# Side-chain swaps in a minibinder for a bacterial BRCT domain

The binder covers a patch of a bacterial BRCT domain-containing protein where a stretch near the N-terminus, a lysine-bearing loop, the helix after it and the C-terminal helix lie together. The surface mixes hydrophobic side chains with acidic residues and exposed backbone. All structures and outcomes here are computed predictions, and none has been tested at the bench.

Target sequence: MKDSYLVSDIFDNLSFVFTGSLEKLKRNDAKNIVELNGGRVSSSVSKNTSFLVAGSSAGSKLKKAQELGVKVITEFDFLKMIENE

Starting binder, 92 residues: EELTEEEIEEERRVRRMVRRIIVEVFTLFAQSPDPEDILRRLRIITRELRERRRALERRGRLNRRIGRLFRNLFRILGMFMRRVERERRRQQ

Backbone model:
Amino acid sequence: MKDSYLVSDIFDNLSFVFTGSLEKLKRNDAKNIVELNGGRVSSSVSKNTSFLVAGSSAGSKLKKAQELGVKVITEFDFLKMIENE
Amino acid sequence: EELTEEEIEEERRVRRMVRRIIVEVFTLFAQSPDPEDILRRLRIITRELRERRRALERRGRLNRRIGRLFRNLFRILGMFMRRVERERRRQQ
């Protein structure tokens, strides 16, 4: 069932965490975009997190990502990853 | 069973178009807060996609893989349209 909705696999084996307020996307829509492209979304940052997408007012999750060496990107970076692949 | 270079490139172009459409659709509220404008834009997008699919079909380039991509995109558009329609009713 999930495979019948996929539009690409550019995020295969990748996990994302979203934090703060996104400017262009609702949080649920951002999750849908990740899943449509083969990825997963978690509510917390771990060493296995591939990207933290930091919006405005990012808090403790941003600090934890920095401590764990998790790549931090903006919402703009996230959208460009989708469009440019 | 083996895809030609032309078929591979066509699929790549369609996948890129699909990803761009998905970004456009899910960011429509940021571009326009008016549900009526969003619905109008979604109808234009849908019409354009139908025309692109038909053009590929006429050229013999609408293979099973590309057909699935269009089917998935139309399902996503349909779900988003129903969501926008609900928002329109809430504002009335």

The binder meets the target with its first and third helices. Helix 1 runs from the target's Val7 past its C-terminus to its Lys24, while helix 3 lies along the target's Ser4 to Val7, Leu36 and Asp29. Every swap is in the binder, and each variant is compared with the parent sequence, the best design up to that point.

Variant 1. Arg19→Phe + Arg20→Pro + Ile22→Thr is predicted to bind much more weakly, and the binder has no reliable placement. In the parent sequence, Arg19 hydrogen-bonds to the backbone of the target's Ile82 and Glu85, Arg20 grazes its Glu83, and Ile22 rests against its Val7 and Leu36. Phenylalanine cannot donate those bonds, proline tends to break a helix, and threonine offers less hydrophobic surface. Any of these could be responsible.

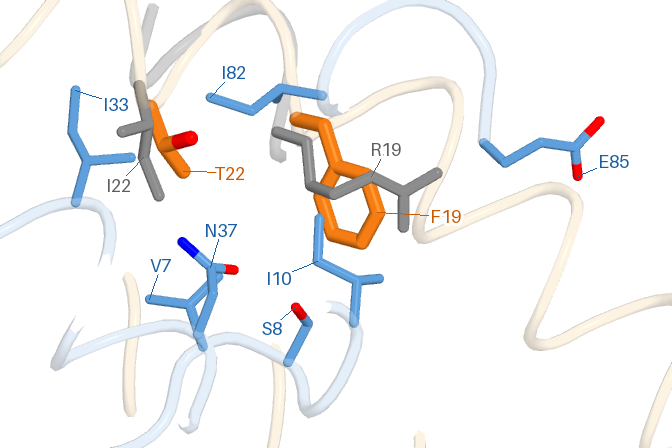
Arg19→Phe and Ile22→Thr near the target's Val7, Ile82 and Glu85, with old side chains in gray, new ones in orange and target residues in blue. Only one of the repeated predictions is pictured each time, with dashes for its possible hydrogen bonds; the discussion ignores those that don't recur across predictions.

Variant 2. With Arg83→Ser, predicted binding is far weaker. Arg83, on helix 3, forms a salt bridge with the target's Asp29. Serine has neither the charge nor the reach to replace it, which probably explains why the binder no longer docks convincingly.

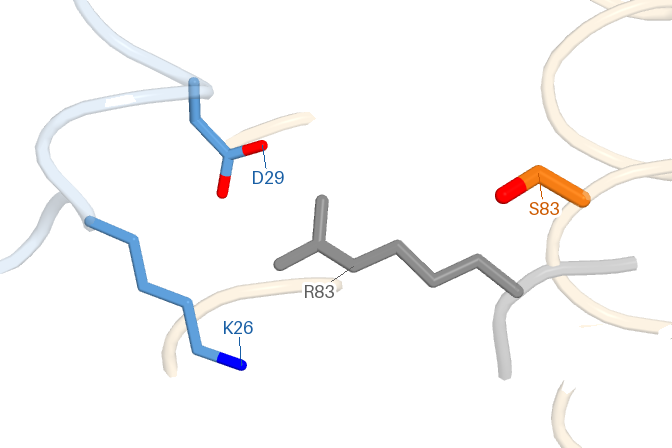
Arg83→Ser beside the target's Lys26 and Asp29.

Variant 3. Thr27→Ser is also predicted to bind much more weakly. Thr27, on helix 1, sits against the target's Lys24 and Leu25, and with serine the binder's position becomes uncertain. The swap keeps the hydroxyl and removes only a methyl group, so this spot seems to depend on nonpolar bulk.

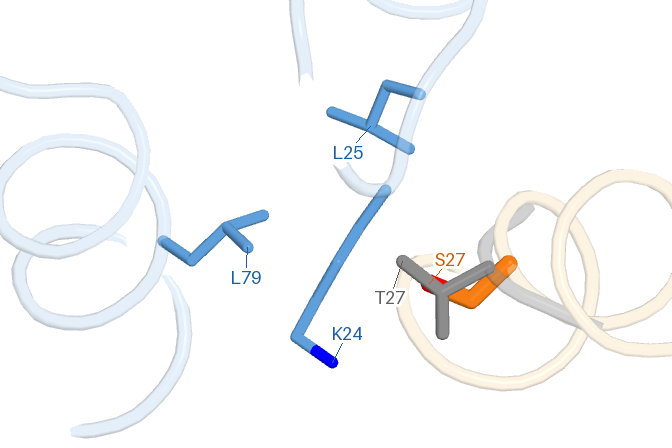
Thr27→Ser with the target's Lys24, Leu25 and Leu79.

Variant 4. Arg16→Glu brings a large drop in predicted binding. Arg16 only brushes the target's Glu83 and Glu85, and glutamate makes no lasting contact. The binder's Phe26 gains the target's Asn32, but Ile22 loses its Leu36 and Thr27 its Leu25. Repulsion from the acidic C-terminus is the likely cause, which suggests that charge matters even where direct contact is slight.

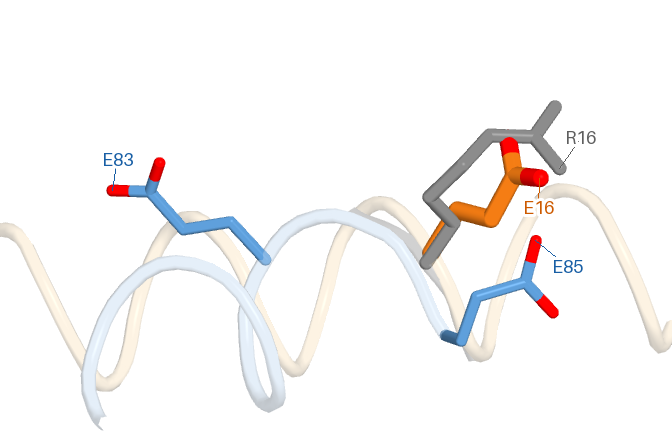
Arg16→Glu next to the target's Glu83 and Glu85.

Variant 5. The swap Asn72→Trp is expected to weaken binding greatly. From helix 3, Asn72 hydrogen-bonds to the backbone of the target's Ser4 and Leu6. Tryptophan yields no dependable model of the complex, perhaps because its rigid double ring is too large to fit against this stretch.

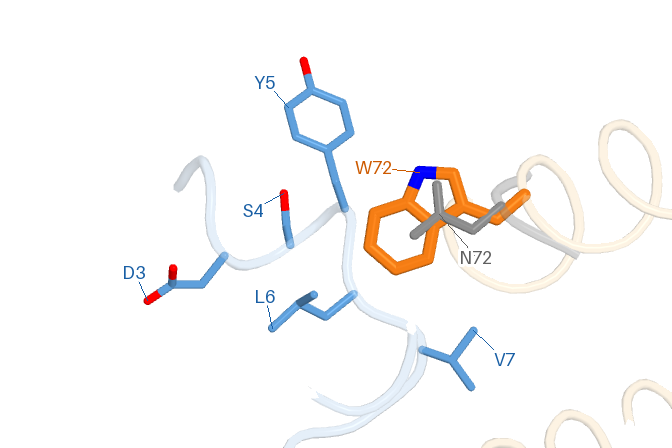
Asn72→Trp alongside the target's Asp3 to Val7.

Variant 6. Asn72→Tyr is predicted to bind about as tightly as the parent sequence, which stays in place. Tyrosine trades the backbone hydrogen bonds for glancing contact with the target's Tyr5, Leu6, Val7 and Leu36, and the binder's Arg75 leaves the target's Tyr5. The asparagine's bonds thus appear replaceable, and a single ring can be accommodated.

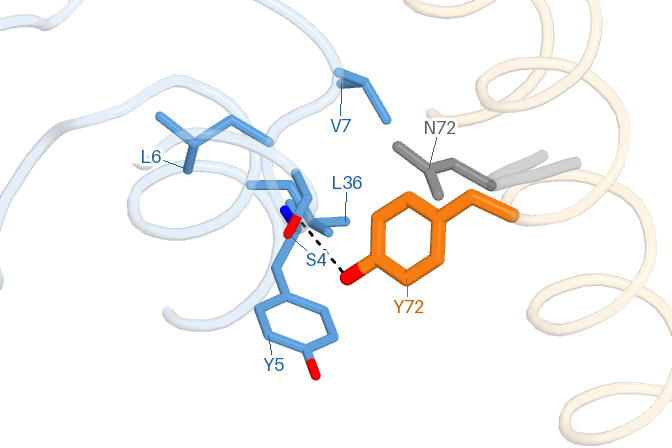
Asn72→Tyr with the target's Tyr5, Leu6, Val7 and Leu36.

Variant 7. For Leu69→Phe, the prediction is weaker binding. Leu69, on helix 3, nestles against the target's Val7, whereas phenylalanine only skims it. The binder's Ile22 also loses the target's Leu36. The flat ring presumably fits less well than leucine and disturbs the neighboring hydrophobic contacts.

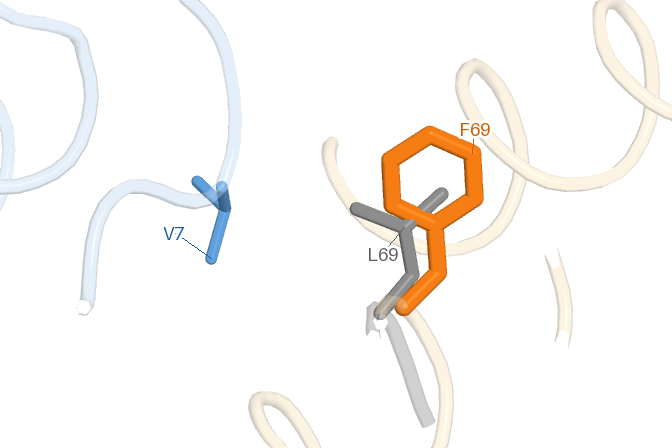
Leu69→Phe at the target's Val7.

Variant 8. Arg83→Asn is predicted to bind far more weakly. The salt bridge to the target's Asp29 is gone, and the binder finds no trustworthy position. Asparagine can donate hydrogen bonds, but like serine it is short and neutral, so polarity alone seems insufficient here.

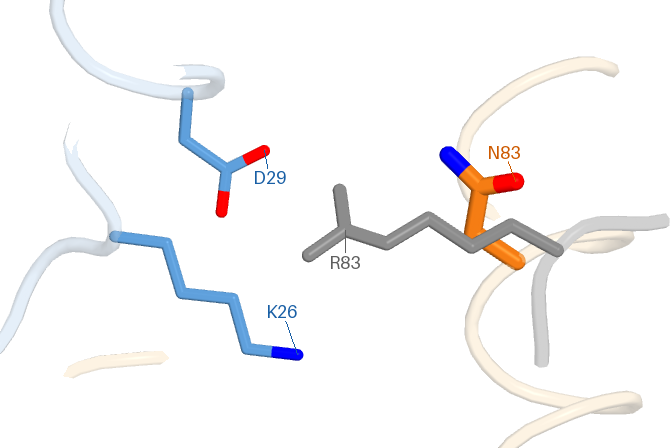
Arg83→Asn beside the target's Lys26 and Asp29.

Variant 9. Asn72→Ile is predicted to bind more tightly and becomes the parent sequence. Isoleucine gives up the backbone hydrogen bonds and lies against the target's Tyr5, which the binder's Arg75 releases. The binder's Arg68 now meets the target's Ser4, and Ile22 shifts from the target's Leu36 to its Ile33. A branched hydrophobic side chain may suit the surface at Tyr5 better than an amide or a bulky ring does.

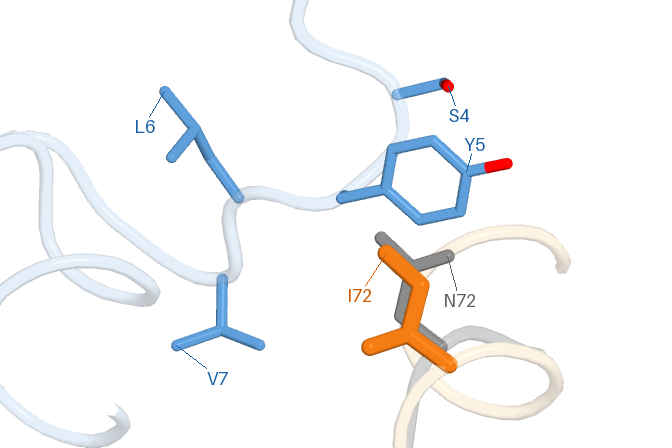
Asn72→Ile with the target's Ser4, Tyr5, Leu6 and Val7.

Variant 10. Pro35→Gly + Arg59→Ala + Met79→Gln tightens predicted binding, and all three swaps are carried forward. The first two lie in helix 2 and the third in helix 3, and none holds a stable contact with the target before or after. The binder's Phe29 does newly reach the target's Lys26. The contacts do not show how the swaps bring this about, or which one matters.

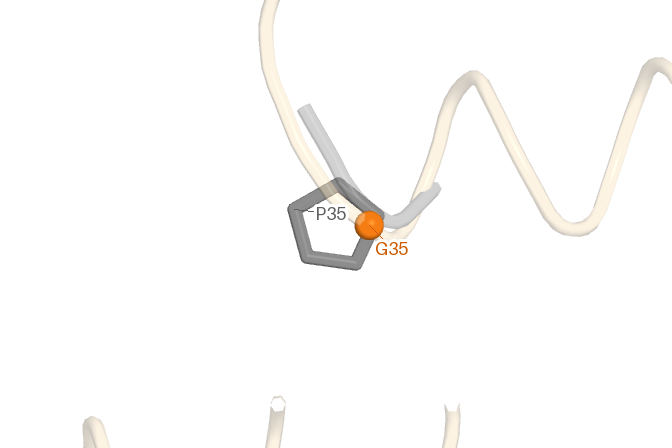
Pro35→Gly, with no target residue near enough to be drawn.

Variant 11. Ala30→Glu + Phe80→Leu + Arg83→Gln is predicted to bind much more weakly, with no credible docking. In the parent sequence, Ala30 sits against the target's Lys24, Phe80 grazes its Asp29, and Arg83 forms the salt bridge to that aspartate. Losing the bridge fits variants 2 and 8, although the larger, charged residue at position 30 or the smaller one at 80 could also contribute.

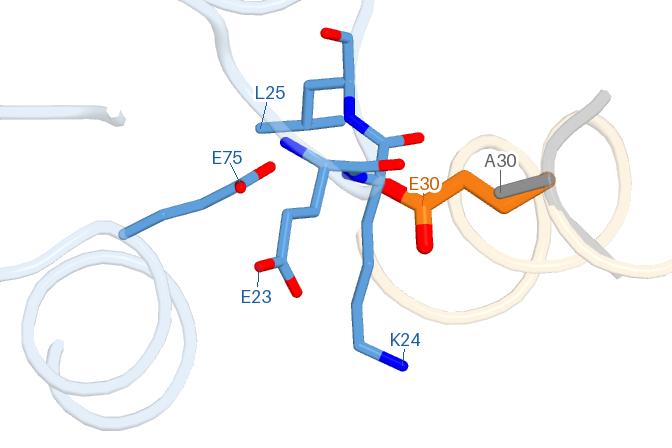
Ala30→Glu, overlaid on the parent sequence's pose, with the target's Glu23, Lys24, Leu25 and Glu75.

Variant 12. Thr27→Ile + Ile72→Asn + Phe80→Gln leaves predicted binding about level and is not adopted. Ile27 keeps threonine's contacts with the target's Lys24 and Leu25, consistent with a need for nonpolar bulk. Asn72 trades the target's Tyr5 for the earlier backbone bonds, and Gln80 loses the light touch on its Asp29. Helix 1 gains contacts with the target's Glu23, Leu25 and Asn32 but loses those with its Lys26 and Glu83, so gains and losses may cancel.

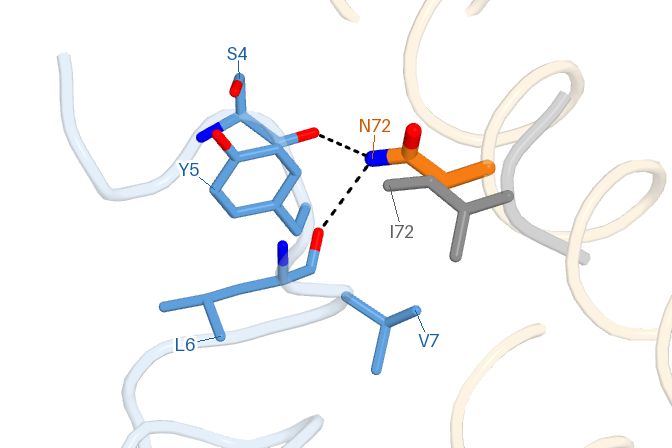
Ile72→Asn alongside the target's Ser4, Tyr5 and Leu6.

Variant 13. Weaker binding is predicted for Pro33→Leu + Ile66→Val + Ile72→Val. The binder's position 33, in a loop, and position 66, in helix 3, stay clear of the target, and Val72 still meets the target's Tyr5. The contacts leave the decline unexplained. Valine may cover Tyr5 less fully, or the other swaps may unsettle the binder's fold.

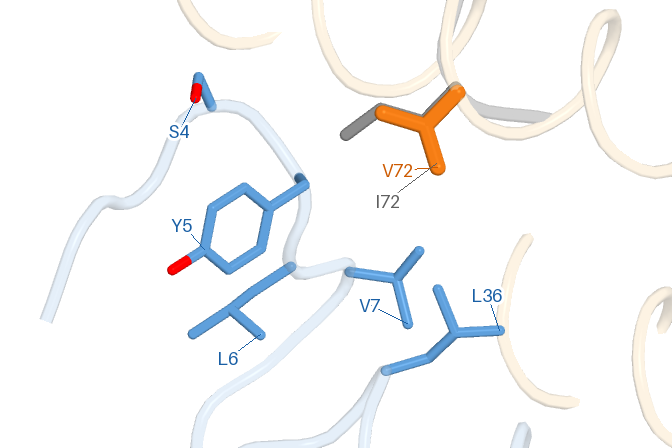
Ile72→Val near the target's Tyr5, Val7 and Leu36.

Variant 14. Phe29→Asp makes no real difference to predicted binding, so phenylalanine stays. The binder's Phe29, on helix 1, leans on the target's Lys26, and aspartate forms a salt bridge with it instead. Lysine offers both a hydrocarbon stem and a charged tip, and the two ways of engaging it appear to be worth about the same.

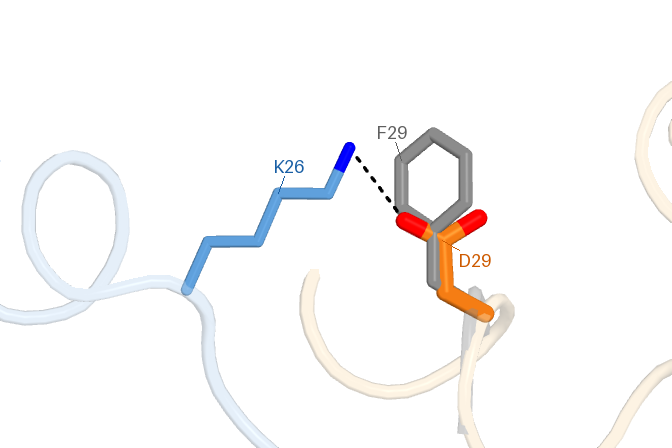
The binder's Phe29→Asp facing the target's Lys26.

Variant 15. Phe26→Trp + Arg68→Ala + Ile72→Tyr is predicted to bind far more weakly, and the binder lacks a well-defined placement. In the parent sequence, Phe26 lies against the target's Asp29 and Ile33, Arg68 against its Ser4, and Ile72 against its Tyr5. Tyrosine at 72 was tolerated in variant 6, so crowding by tryptophan or loss of the arginine is suspect, but the effects cannot be separated.

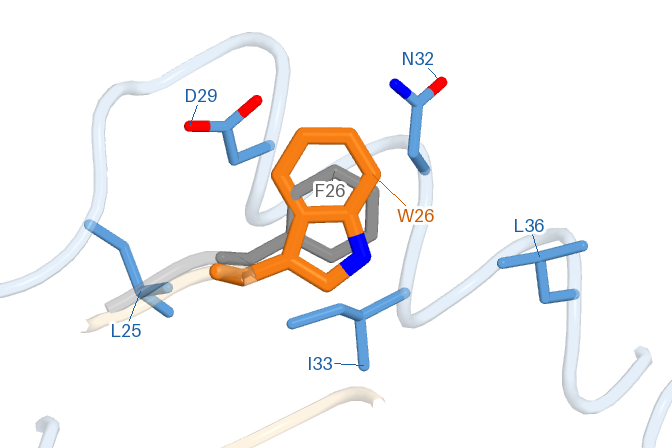
Phe26→Trp among the target's Leu25, Asp29, Asn32, Ile33 and Leu36.

Variant 16. With Arg15→His + Ala30→Gly + Ile72→Leu, the binder is expected to bind more weakly. His15 preserves arginine's hydrogen bond to the backbone of the target's Val7. Gly30 has only faint contact with the target's Glu23 and Lys24, and Leu72 meets its Val7 instead of its Tyr5. The binder's Phe26 gains the target's Asn32 and Leu36, but Arg19 loses its Ile10 and Arg20 a bond to its Glu83 backbone. The weaker hold at position 30 and the shift at 72 are both plausible causes.

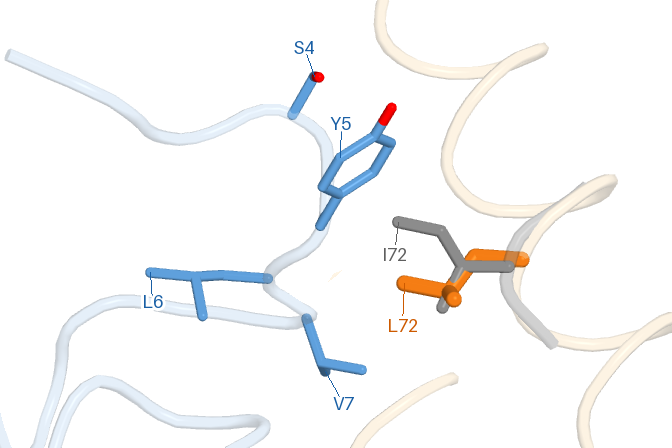
Ile72→Leu with the target's Tyr5, Leu6 and Val7.

Variant 17. Arg15→Gln is predicted to bind more tightly and becomes the parent sequence. On helix 1, glutamine keeps the hydrogen bond to the target's Val7 backbone and adds contact with its Ser8. The binder's Arg19 now hydrogen-bonds to Ser8 and reaches the target's Asn37, while Ile22 loses Val7. The backbone bond evidently needs no positive charge, and the shorter side chain may leave Arg19 more room.

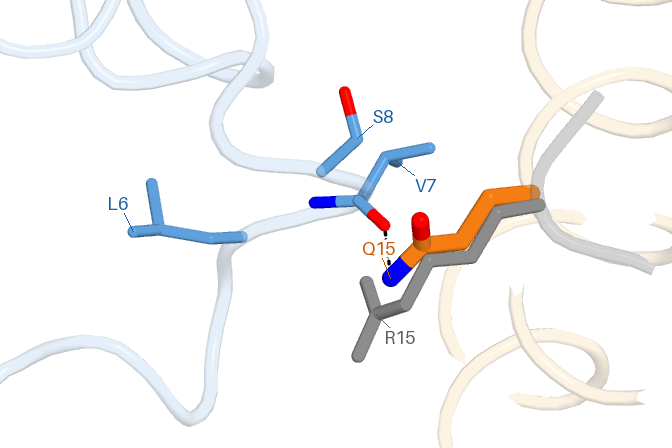
Arg15→Gln beside the target's Leu6, Val7 and Ser8.

Variant 18. Arg19→Leu weakens predicted binding. Arg19 hydrogen-bonds to the target's Ser8 and to the backbone of its Ile82 and Glu85, while lying against its Ile10 and Asn37. Leucine makes only nonpolar contact with the target's Val7 and Ile82. The binder's Phe26 gains the target's Asn32, but Arg20 and Val23 both lose its Glu83. Arginine's length and hydrogen bonding seem to tie the two ends of the target together in a way leucine cannot.

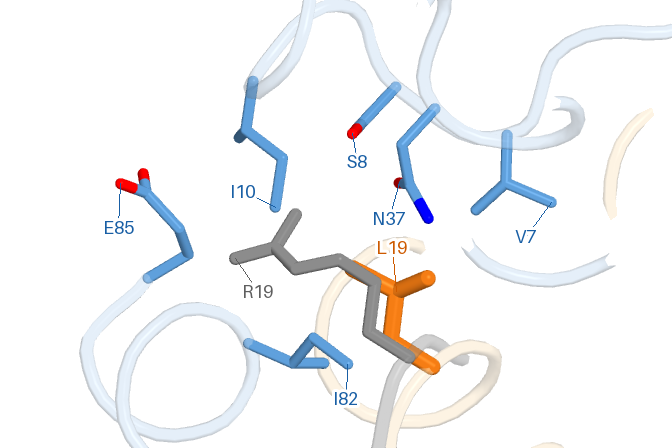
Arg19→Leu among the target's Val7, Ser8, Ile10, Asn37, Ile82 and Glu85.

Variant 19. Val23→Leu is predicted to bind about as tightly as the parent sequence and is not kept. Val23, on helix 1, sits against the target's Leu79, Ile82 and Glu83. Leucine retains these and also reaches the target's Leu25. The site appears to have room for a larger aliphatic side chain without rewarding it.

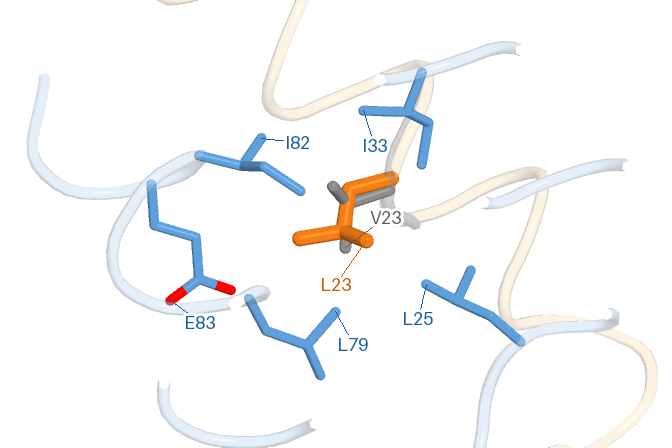
Val23→Leu with the target's Leu25, Leu79, Ile82 and Glu83.

The best design overall is variant 17, which carries Arg15→Gln + Pro35→Gly + Arg59→Ala + Asn72→Ile + Met79→Gln. It is predicted to bind much more tightly than the starting binder, and its interface is modelled with confidence.

Final sequence: EELTEEEIEEERRVQRMVRRIIVEVFTLFAQSPDGEDILRRLRIITRELRERRRALERAGRLNRRIGRLFRILFRILGQFMRRVERERRRQQ

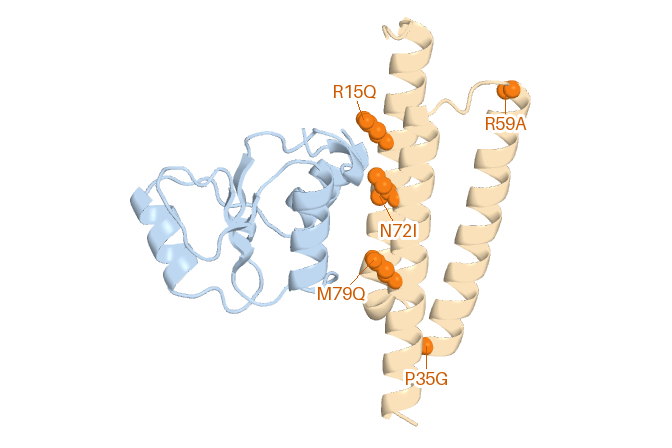
The whole final complex, with the target in pale blue, the binder in pale orange and the side chains that differ from the start as orange spheres.

Against this target, the predictions favor long, positively charged side chains at the acidic sites. The binder's Arg83 pairs with the target's Asp29, and its Arg19 spans the target's Ser8 and C-terminal backbone, with Arg16 and Arg20 alongside near Glu85 and Glu83. Along the target's N-terminal stretch, the favored residues are glutamine at binder position 15 for the Val7 backbone, leucine at 69 for the Val7 side chain, and isoleucine at 72 for Tyr5. Arg68 also bonds to the backbone there in the final model, though it is never swapped alone.

Elsewhere the predictions favor moderate nonpolar bulk: valine or leucine at binder position 23, and threonine, or possibly isoleucine, at 27. The binder's Val18, Phe26, Ala30 and Ile76 add further nonpolar contacts but are not tested singly, and position 29 accepts either phenylalanine or aspartate. The swaps to avoid, on these predictions, are a short neutral residue at 83, glutamate at 16, leucine at 19, serine at 27, phenylalanine at 69 and tryptophan at 72.